Q: The target is the DUF5666 domain-containing protein from Dermacoccaceae, and the starting binder is an antibody Fv, a heavy and a light variable domain. How does that design sit?
Target: MNIQRTTLVIALAAATSLTASACSQGSGEDQASGPTKTAHLSHSFDVTDQRAVAGWSDRIFVGTVEAKTGSKSRVKDLPAGQWKVRVKETIKGPQLQVQTVSQTGGKDADGTVILMDGDPILVKGKTYIFAGRYDPRTDTVVVVSKYGDVPVSDVADTKVNAMKASAKNPKAVHKPAI
Starting design, heavy chain and then light chain: VH: EVKLEESGGGLVQPGGSMKLSCAASGFDFSPSSIDWVRQSPEKGLEWVAEIKSKSKGGAIHYAESVKGRFTVSRDDSKSSVYLQMNSLRAEDTGIYYCSGMAEVYWGQGTLVTVSA VL: QVVLTQSPGIMSASPGEKVTITCSASSSVDFMYWFQQKPGTSPKLWIYSTSNLLSGVPARFRGSGSGTSYSLTISRMEAEDAATYYCQQLEDPPYTFGGGTKLEIK

Folding the sequences together gives this model.
């Protein structure tokens, strides 16, 4: 009968002075050298448990980021990005060549970078395991911050095999409608 | 612990002025936007004003019902937001809340009564 | 400005009953936000971005909708769910609220 009492906490850590080297990708227009701050949202399940992430997610796939396609935020005052992803391998969900993901975090108007749980902003040309909930209203996969956009070298990366195993043996987690 | 705390409410006559304060602690205030929301039995919850953080361009917006009479300001060095209310009317009576952090955090409210 | 109309204004439900509260917008919005308020307390954000429950919100709550039609549903009413519920749009200022729905336990 005990209800989990978790308060949603959005905490922005104080900016440290230098962030330039963390984002040095050479010629990208999306790169910023402004202050970096971290926001935090509490989750209703253990996001560090990969089997729980697999149970939570409607779609899991490996893909390479092609472009940022939008900045529509799902939470007031937290920036976000929509990213076109070329799918290399589907682990869970429909077999598609391209999917759009939504990542919470991004740049504010003055260049300040807001990261959700320290989740680095997606990088064009980089390959990730994506895991998250599909929102049919926006046709996007809303990724689990940090644990649902895991960088990998390619489809043969051992992290891909670990996620496939987790998807075959997921934990049952409560999934509210998205 | 994250806190938002309103102060400065009380009794005031129509046409009078009052300044409310919202003090924040337990989080990084500077990138946060803050809203003022009021509540009365007749109207329920009514959004009053917003002041966005400097990192979001510092924009200020008001409800039409208070535009020209109310002024919101912020002092990041004191982690505070203020609501200056002038030319007060009976319909401005209510509990005034500040809210922030994507509307997750709310203060306890401060009562403003505008009565002859 | 976007006008939000909640229905019903007041309702009662027995324990175990399904409850549906609606919020109708005068023009299309992308997301709806829901707040729960109990007497003598501040509003609490309950559901954000239409369908996302905050941590600690019971799984019996559900948010849904799109465009101009949004709802909050409780699959099985419990005594602790008696409260006033408000919808709000947070897309563009003015960030209007609905008029509220007072939900009472029978």

A: Everything here, structures and binding effects alike, is computed; nothing has been measured. Residues are numbered sequentially along each chain, not by an antibody scheme. In the model, charge dominates the middle of the interface. Heavy-chain Asp28 pairs with target Lys37, heavy-chain Asp35, Glu50 and Glu103 with target Lys76, and light-chain Asp30 and Glu91 with target Lys72. Heavy-chain Lys52 and Lys56 face target Asp77 and Asp108. CDR-H3 leans on the target's greasy stretch from Leu8 to Leu12, while CDR-L2 runs along Arg74, Ser42 and the tail from Pro176 to Ile178.

Q: The starting design is the first incumbent. What does a candidate do with threonine in place of heavy-chain Asp28 (CDR-H1), arginine in place of heavy-chain Lys56 (CDR-H2) and leucine in place of light-chain Phe31 (CDR-L1)?

A: It is predicted to weaken binding greatly, so the incumbent stays. Asp28 had a salt bridge with target Lys37, Lys56 one with Asp108, and Phe31 packed on Arg74. The model finds no reliable placement for the candidate, so there are no new contacts to compare. Threonine's missing charge probably hurts, but the three mutations can't be separated.

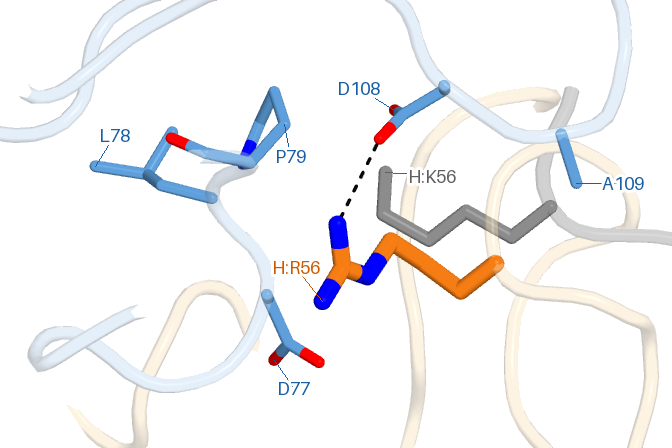
Arginine in place of heavy-chain Lys56, with the old side chain gray, the new one orange and target residues, including Asp77 and Asp108, blue. Each close-up shows one of several predicted models, with close polar atoms joined by dashes; the discussion ignores those that don't recur across predictions.

Q: Next, alanine in place of heavy-chain Ser33 (CDR-H1), tyrosine in place of heavy-chain Gly57 (CDR-H2) and glycine in place of light-chain Ser49 (CDR-L2)?

A: Predicted affinity is essentially unchanged, and the incumbent stays. Tyr57 gains packing on target Ala109 and Asp110 and a hydrogen bond to the backbone of Ala109. Gly49 gives up serine's hydrogen bond to the Arg74 backbone, and position 33 merely grazes Asp77 either way. Heavy-chain Asp28 also loses its contacts with Leu12. Gains and losses probably offset each other.

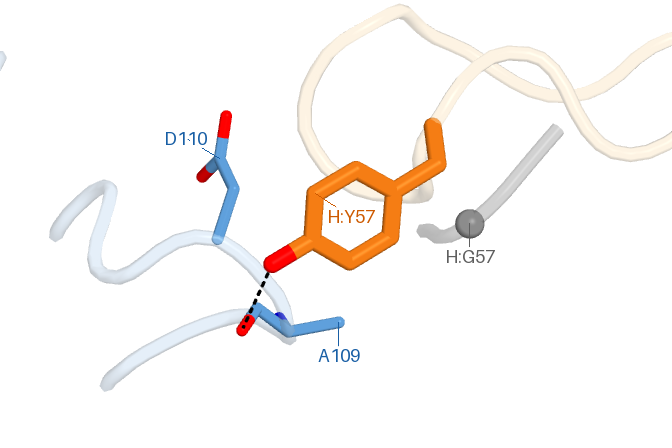
Tyrosine in place of heavy-chain Gly57, near target Ala109 and Asp110.

Q: What about methionine in place of light-chain Phe31 and serine in place of light-chain Tyr95 (CDR-L3)?

A: This candidate is expected to be a much weaker binder, and the incumbent is kept. Phe31 packed on target Arg74 and Tyr95 on Lys76. With no dependable pose for the new pair, the contacts can't say which loss matters.

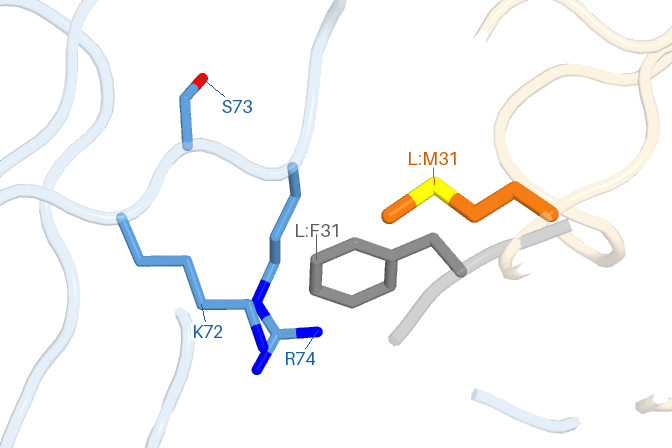
Methionine in place of light-chain Phe31, near target Lys72, Ser73 and Arg74.

Q: And tyrosine in place of heavy-chain Gly58 (CDR-H2) with aspartate in place of light-chain Glu91 (CDR-L3)?

A: No real change in binding is predicted, so the incumbent holds. Position 58 has no lasting contact with the target before or after. Glu91 had a salt bridge with target Lys72 that Asp91 doesn't keep, perhaps because aspartate is shorter. That bridge looks dispensable here, possibly because light-chain Asp30 also pairs with Lys72.

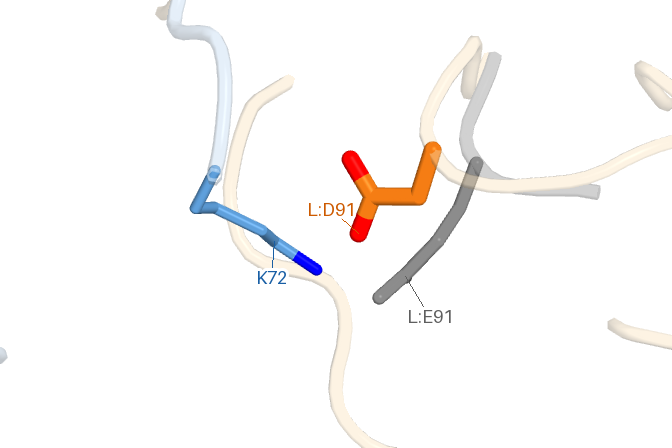
Aspartate in place of light-chain Glu91, near target Lys72.

Q: Now three light-chain mutations: phenylalanine in place of Tyr33 (CDR-L1), lysine in place of Leu54 (CDR-L2) and phenylalanine in place of Leu90 (CDR-L3)?

A: Predicted affinity decreases sharply, and the incumbent stays. Tyr33 made a hydrogen bond to the backbone of target Arg74, which phenylalanine, lacking the hydroxyl, cannot make. Leu54 packed on Leu8, and Leu90 on Lys76. The candidate's own pose is unreliable, so the blame can't be divided.

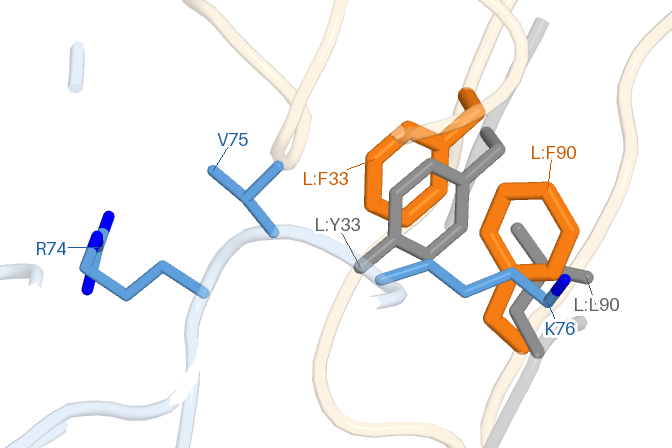
Phenylalanine in place of light-chain Tyr33 and of light-chain Leu90, near target Arg74, Val75 and Lys76.

Q: Then lysine in place of heavy-chain Asp28, tyrosine in place of heavy-chain Asp35 (CDR-H1) and valine in place of light-chain Leu54?

A: Binding is predicted to weaken greatly; the incumbent remains. Asp28 and Asp35 had salt bridges with target Lys37 and Lys76. Lysine at 28 would set like charges together, and tyrosine at 35 carries no charge, so lost attraction is a likely cause. Valine's share is unknown, as no trustworthy pose emerges.

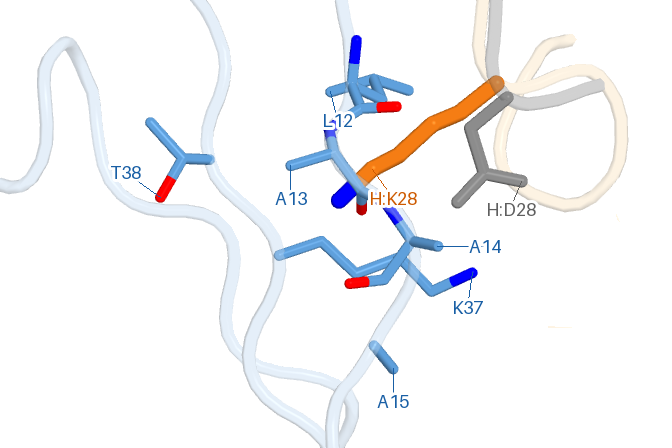
Lysine in place of heavy-chain Asp28, laid onto the earlier design's pose, near target Leu12 and Lys37.

Q: Tyrosine in place of light-chain Phe31, together with asparagine in place of light-chain Ser49?

A: It is expected to be a much weaker binder, leaving the incumbent in place. Phe31 packed on target Arg74, and Ser49 both packed there and bonded to its backbone. Tyrosine is still aromatic, so an aromatic ring at 31 is evidently no guarantee. Asparagine's extra size may be a problem, but the model gives no firm contacts to test that.

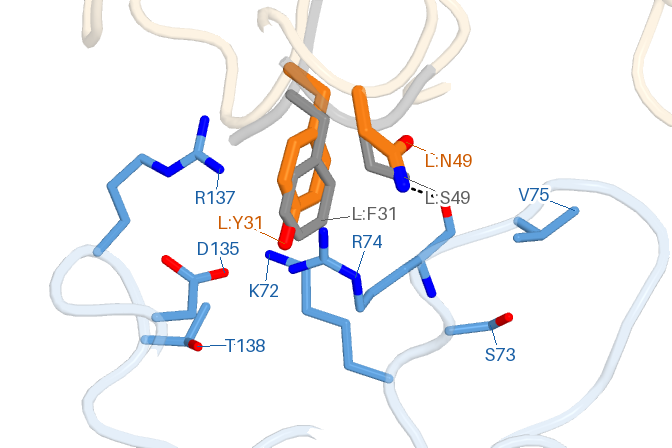
Tyrosine in place of light-chain Phe31 and asparagine in place of light-chain Ser49, near target Lys72, Arg74 and Arg137.

Q: What of lysine in place of heavy-chain Ser55 (CDR-H2), glutamate in place of light-chain Asp30 (CDR-L1) and asparagine in place of light-chain Ser49?

A: Predicted affinity falls steeply, and the incumbent stays. Ser55 is closely engaged: it bonds to target Asp108 and makes backbone hydrogen bonds with Ala109 and Asp110. Lysine is much larger, which may disturb that fit. Glutamate keeps the charge that Asp30 offered Lys72, so charge loss isn't the explanation there. No single mutation can be blamed.

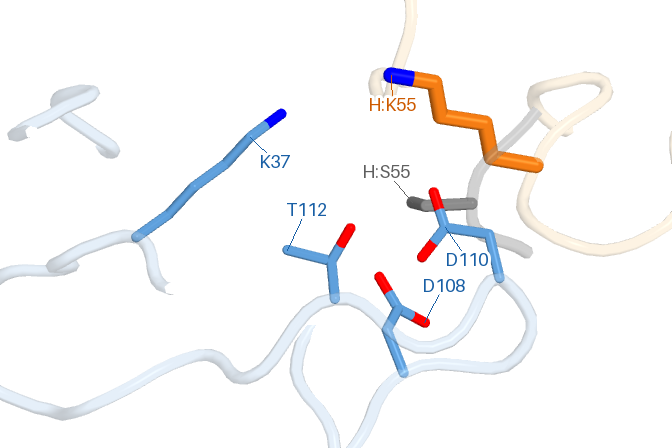
Lysine in place of heavy-chain Ser55, near target Asp108 and Asp110.

Q: Phenylalanine in place of heavy-chain Lys54 (CDR-H2) and asparagine in place of light-chain Tyr95?

A: The prediction is level with the incumbent, which is kept. Position 54 only skims target Asp110 with either residue. Asn95 loses most of tyrosine's packing on Lys76, so that packing seems dispensable in this pairing. Light-chain Tyr33 picks up a hydrogen bond to the Lys76 backbone, while heavy-chain Tyr105 loses one to the Ile10 backbone.

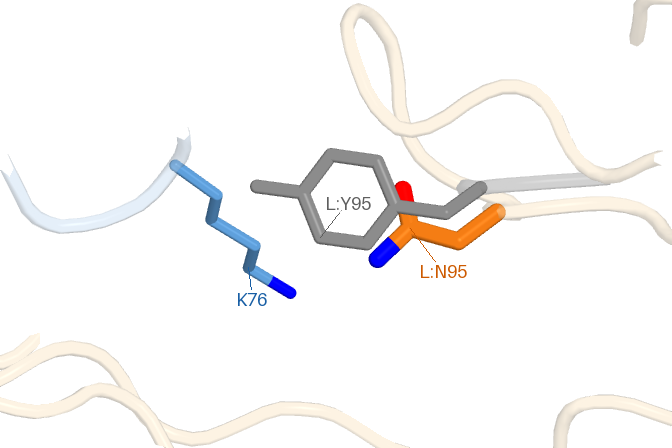
Asparagine in place of light-chain Tyr95, near target Lys76.

Q: Phenylalanine in place of heavy-chain Asp28, with aspartate in place of light-chain Ser49?

A: This candidate is predicted to weaken binding, plainly though not drastically, and the incumbent stays. Phe28 loses the salt bridge with target Lys37 and the contacts with Leu12, and just brushes Ile10. Asp49 gains a salt bridge with Arg74, which evidently doesn't make up the difference. The lost charge at 28 is a likely contributor, though the pair isn't separated.

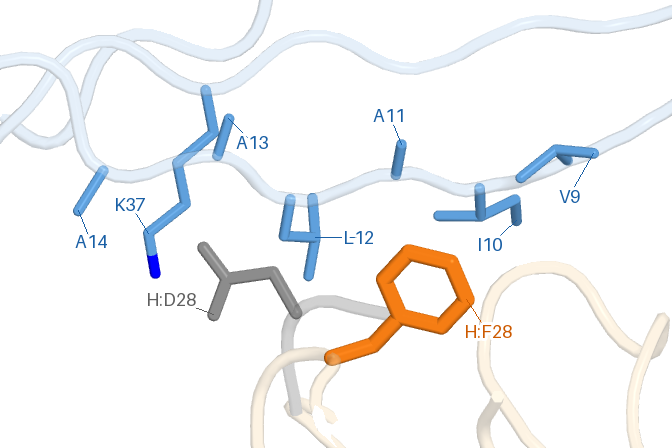
Phenylalanine in place of heavy-chain Asp28, near target Ile10, Leu12 and Lys37.

Q: Isoleucine in place of heavy-chain Asp28 and phenylalanine in place of light-chain Tyr33?

A: A large loss of affinity is predicted, so the incumbent is unchanged. Isoleucine cannot pair with target Lys37, and phenylalanine cannot supply tyrosine's hydrogen bond to the Arg74 backbone. Either loss could matter; without a credible pose, their shares stay unknown.

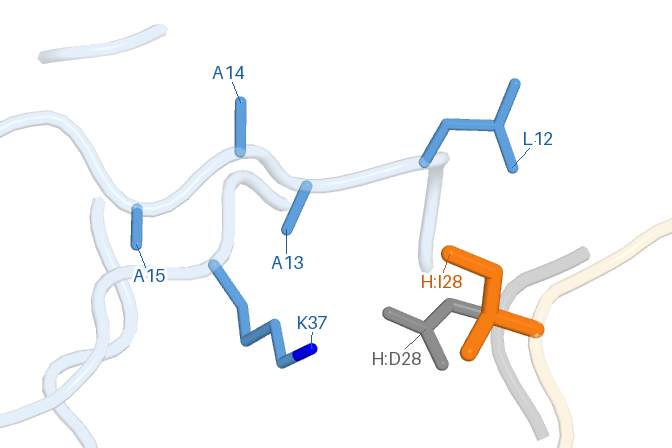
Isoleucine in place of heavy-chain Asp28, near target Leu12 and Lys37.

Q: Arginine in place of heavy-chain Ser33, tryptophan in place of light-chain Phe31 and aspartate in place of light-chain Asn52 (CDR-L2)?

A: Expect a much weaker binder; the incumbent stands. Ser33 and Asn52 had only slight contact with target Asp77 and Arg74, while Phe31 packed on Arg74. Opposite charges at 33 and 52 might have looked helpful, yet the model offers no settled interface, and the earlier contacts don't explain the result.

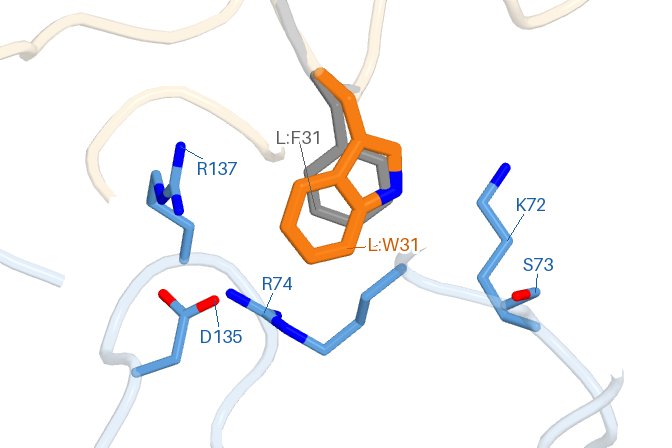
Tryptophan in place of light-chain Phe31, laid onto the earlier design's pose, near target Lys72, Arg74 and Arg137.

Q: Phenylalanine in place of heavy-chain Pro31 (CDR-H1) and tryptophan in place of light-chain Ser51 (CDR-L2)?

A: It is predicted to strengthen binding and becomes the incumbent, carrying both mutations forward. Phe31 still packs on target Leu12 and Lys37. Trp51 trades serine's hydrogen bond to the Ala177 backbone for packing across Pro176, Ala177 and Ile178. Its large aromatic surface probably suits that mostly nonpolar tail, but the two mutations aren't tested apart.

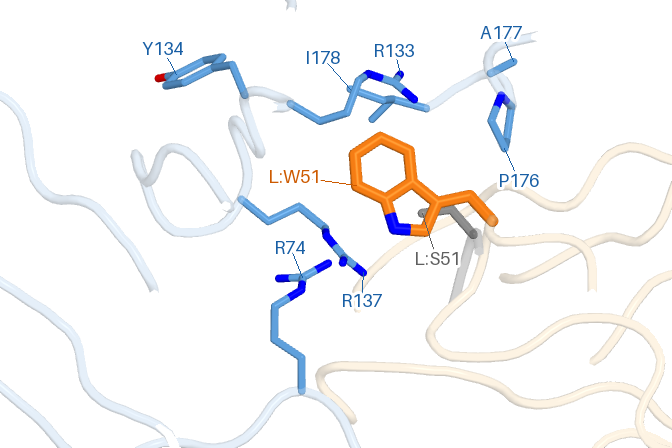
Tryptophan in place of light-chain Ser51, near target Pro176, Ala177 and Ile178.

Q: On that new incumbent, leucine in place of heavy-chain Ser32 (CDR-H1), threonine in place of heavy-chain Ser33 and isoleucine in place of heavy-chain Ser55?

A: Predicted affinity drops heavily, and the incumbent stays. Ser32 was barely in contact with target Leu12, Ser33 bonded to Asp77, and Ser55 held Asp108, Ala109 and Asp110. Isoleucine is bulkier than serine, a possible cause at 55, but no reliable pose separates the three.

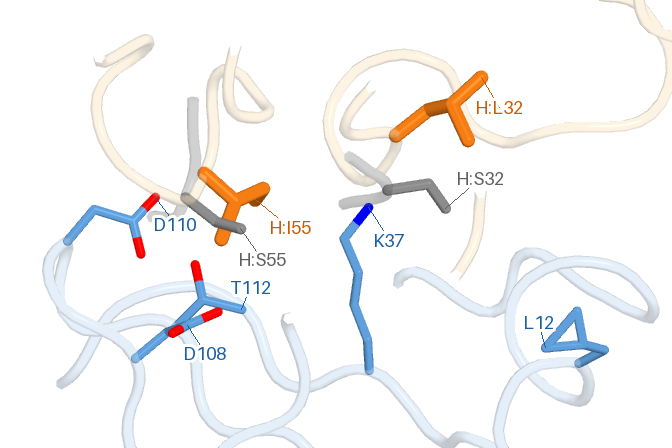
Isoleucine in place of heavy-chain Ser55 and leucine in place of heavy-chain Ser32, near target Leu12, Asp108 and Asp110.

Q: Tyrosine in place of heavy-chain Ser55, with isoleucine in place of light-chain Leu53 (CDR-L2)?

A: Binding is predicted to weaken greatly, so the incumbent is retained. Ser55 has the same close contacts as before, whereas Leu53 only lightly meets target His174. Tyrosine's bulk is the likelier problem, in line with the lysine and isoleucine candidates, although Ile53 isn't cleared.

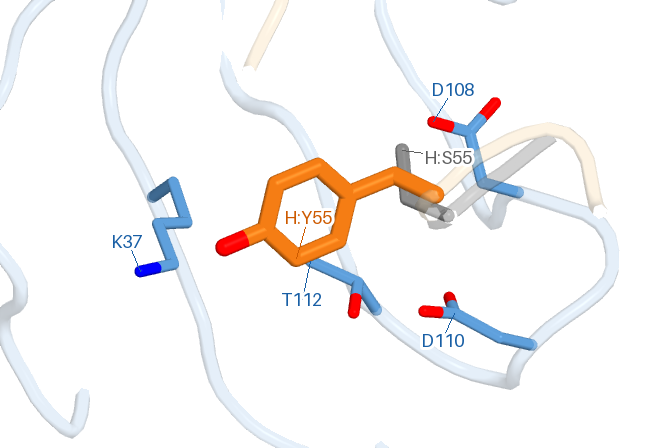
Tyrosine in place of heavy-chain Ser55, near target Asp108 and Asp110.

Q: Glycine in place of heavy-chain Ala102 (CDR-H3), tryptophan in place of light-chain Tyr48 (framework) and histidine in place of light-chain Asn52?

A: Predicted affinity increases, and all three mutations carry forward in a new incumbent. Gly102 loses most of alanine's contact with target Lys76 and Asp77. Trp48 packs on Arg74 and Val75, where tyrosine had Leu8 and Val75, and His52 just reaches Val142. Elsewhere, heavy-chain Phe31 adds packing on Ala39 and light-chain Phe31 on Lys72. The contacts don't show which mutation helps.

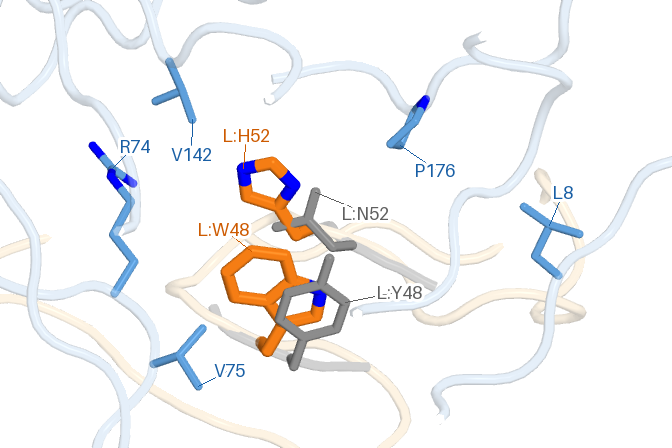
Tryptophan in place of light-chain Tyr48 and histidine in place of light-chain Asn52, near target Arg74, Val75 and Val142.

Q: And tyrosine in place of light-chain Trp48, a single mutation that restores the starting residue?

A: This is expected to be a stronger binder than the incumbent, and it takes over, keeping Gly102 and His52. Tyr48 packs on target Val75 alone, but His52 now packs on Arg74; light-chain Thr50 loses a hydrogen bond to Arg137. The smaller ring may leave His52 more room. Since only one residue changes, the gain belongs to Tyr48 in this setting.

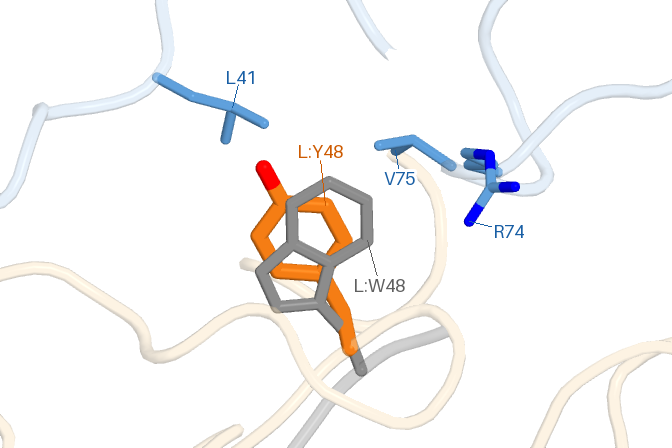
Tyrosine in place of light-chain Trp48, near target Arg74 and Val75.

Q: Which design is best overall, and how does it differ from the start?

A: That last candidate, predicted to bind far more strongly than the starting design. It has four mutations: heavy-chain Phe31 and Gly102, and light-chain Trp51 and His52. In its model, heavy-chain Phe31 packs on target Lys37, Ala39 and Ile114, and Trp51 packs on Arg133, Asp135 and Ile178 and bonds to Asp135. CDR-H3 now meets Leu41 and Leu78 instead of the Leu8 to Leu12 stretch.
Best design, heavy chain and then light chain: VH: EVKLEESGGGLVQPGGSMKLSCAASGFDFSFSSIDWVRQSPEKGLEWVAEIKSKSKGGAIHYAESVKGRFTVSRDDSKSSVYLQMNSLRAEDTGIYYCSGMGEVYWGQGTLVTVSA VL: QVVLTQSPGIMSASPGEKVTITCSASSSVDFMYWFQQKPGTSPKLWIYSTWHLLSGVPARFRGSGSGTSYSLTISRMEAEDAATYYCQQLEDPPYTFGGGTKLEIK

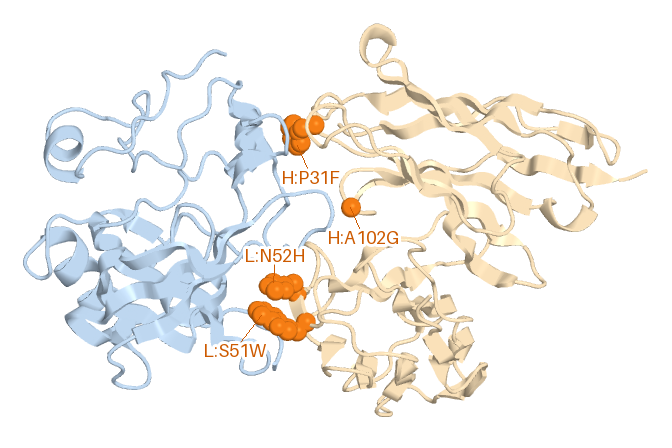
The whole complex, target pale blue and binder pale orange, with the side chains that differ from the start as orange spheres.

Q: What does this target want from a binder?

A: The predictions favor acidic side chains facing its lysines: heavy-chain Asp28 toward Lys37, heavy-chain Asp35 toward Lys76 and light-chain Asp30 toward Lys72. Every candidate that changes one of them is predicted to be weaker, though always with other mutations present. Light-chain Glu91 is more forgiving, since aspartate is tolerated.

They also favor a small residue at heavy-chain 55, beside Asp108, where lysine, isoleucine and tyrosine all appear in losing combinations. Light-chain 49 looks similar: glycine is tolerated, while asparagine and aspartate come with losses. Light-chain Tyr33 is best left with its hydroxyl, and light-chain Phe31 left alone, since leucine, methionine, tyrosine and tryptophan all sit in losing candidates for reasons the contacts don't reveal.

Large aromatics look promising at heavy-chain 31 and light-chain 51, but that credit is shared. So is the credit for Gly102 and His52, which arrived together. At light-chain 48, tyrosine is preferred over tryptophan in the one direct comparison. Heavy-chain 54, 57 and 58 accept aromatics with little predicted effect, so they offer little leverage.

What to avoid, then, is removing negative charge opposite the lysines, adding bulk at heavy-chain 55 or light-chain 49, and assuming that a new contact, such as the Asp49 salt bridge, must bring a gain.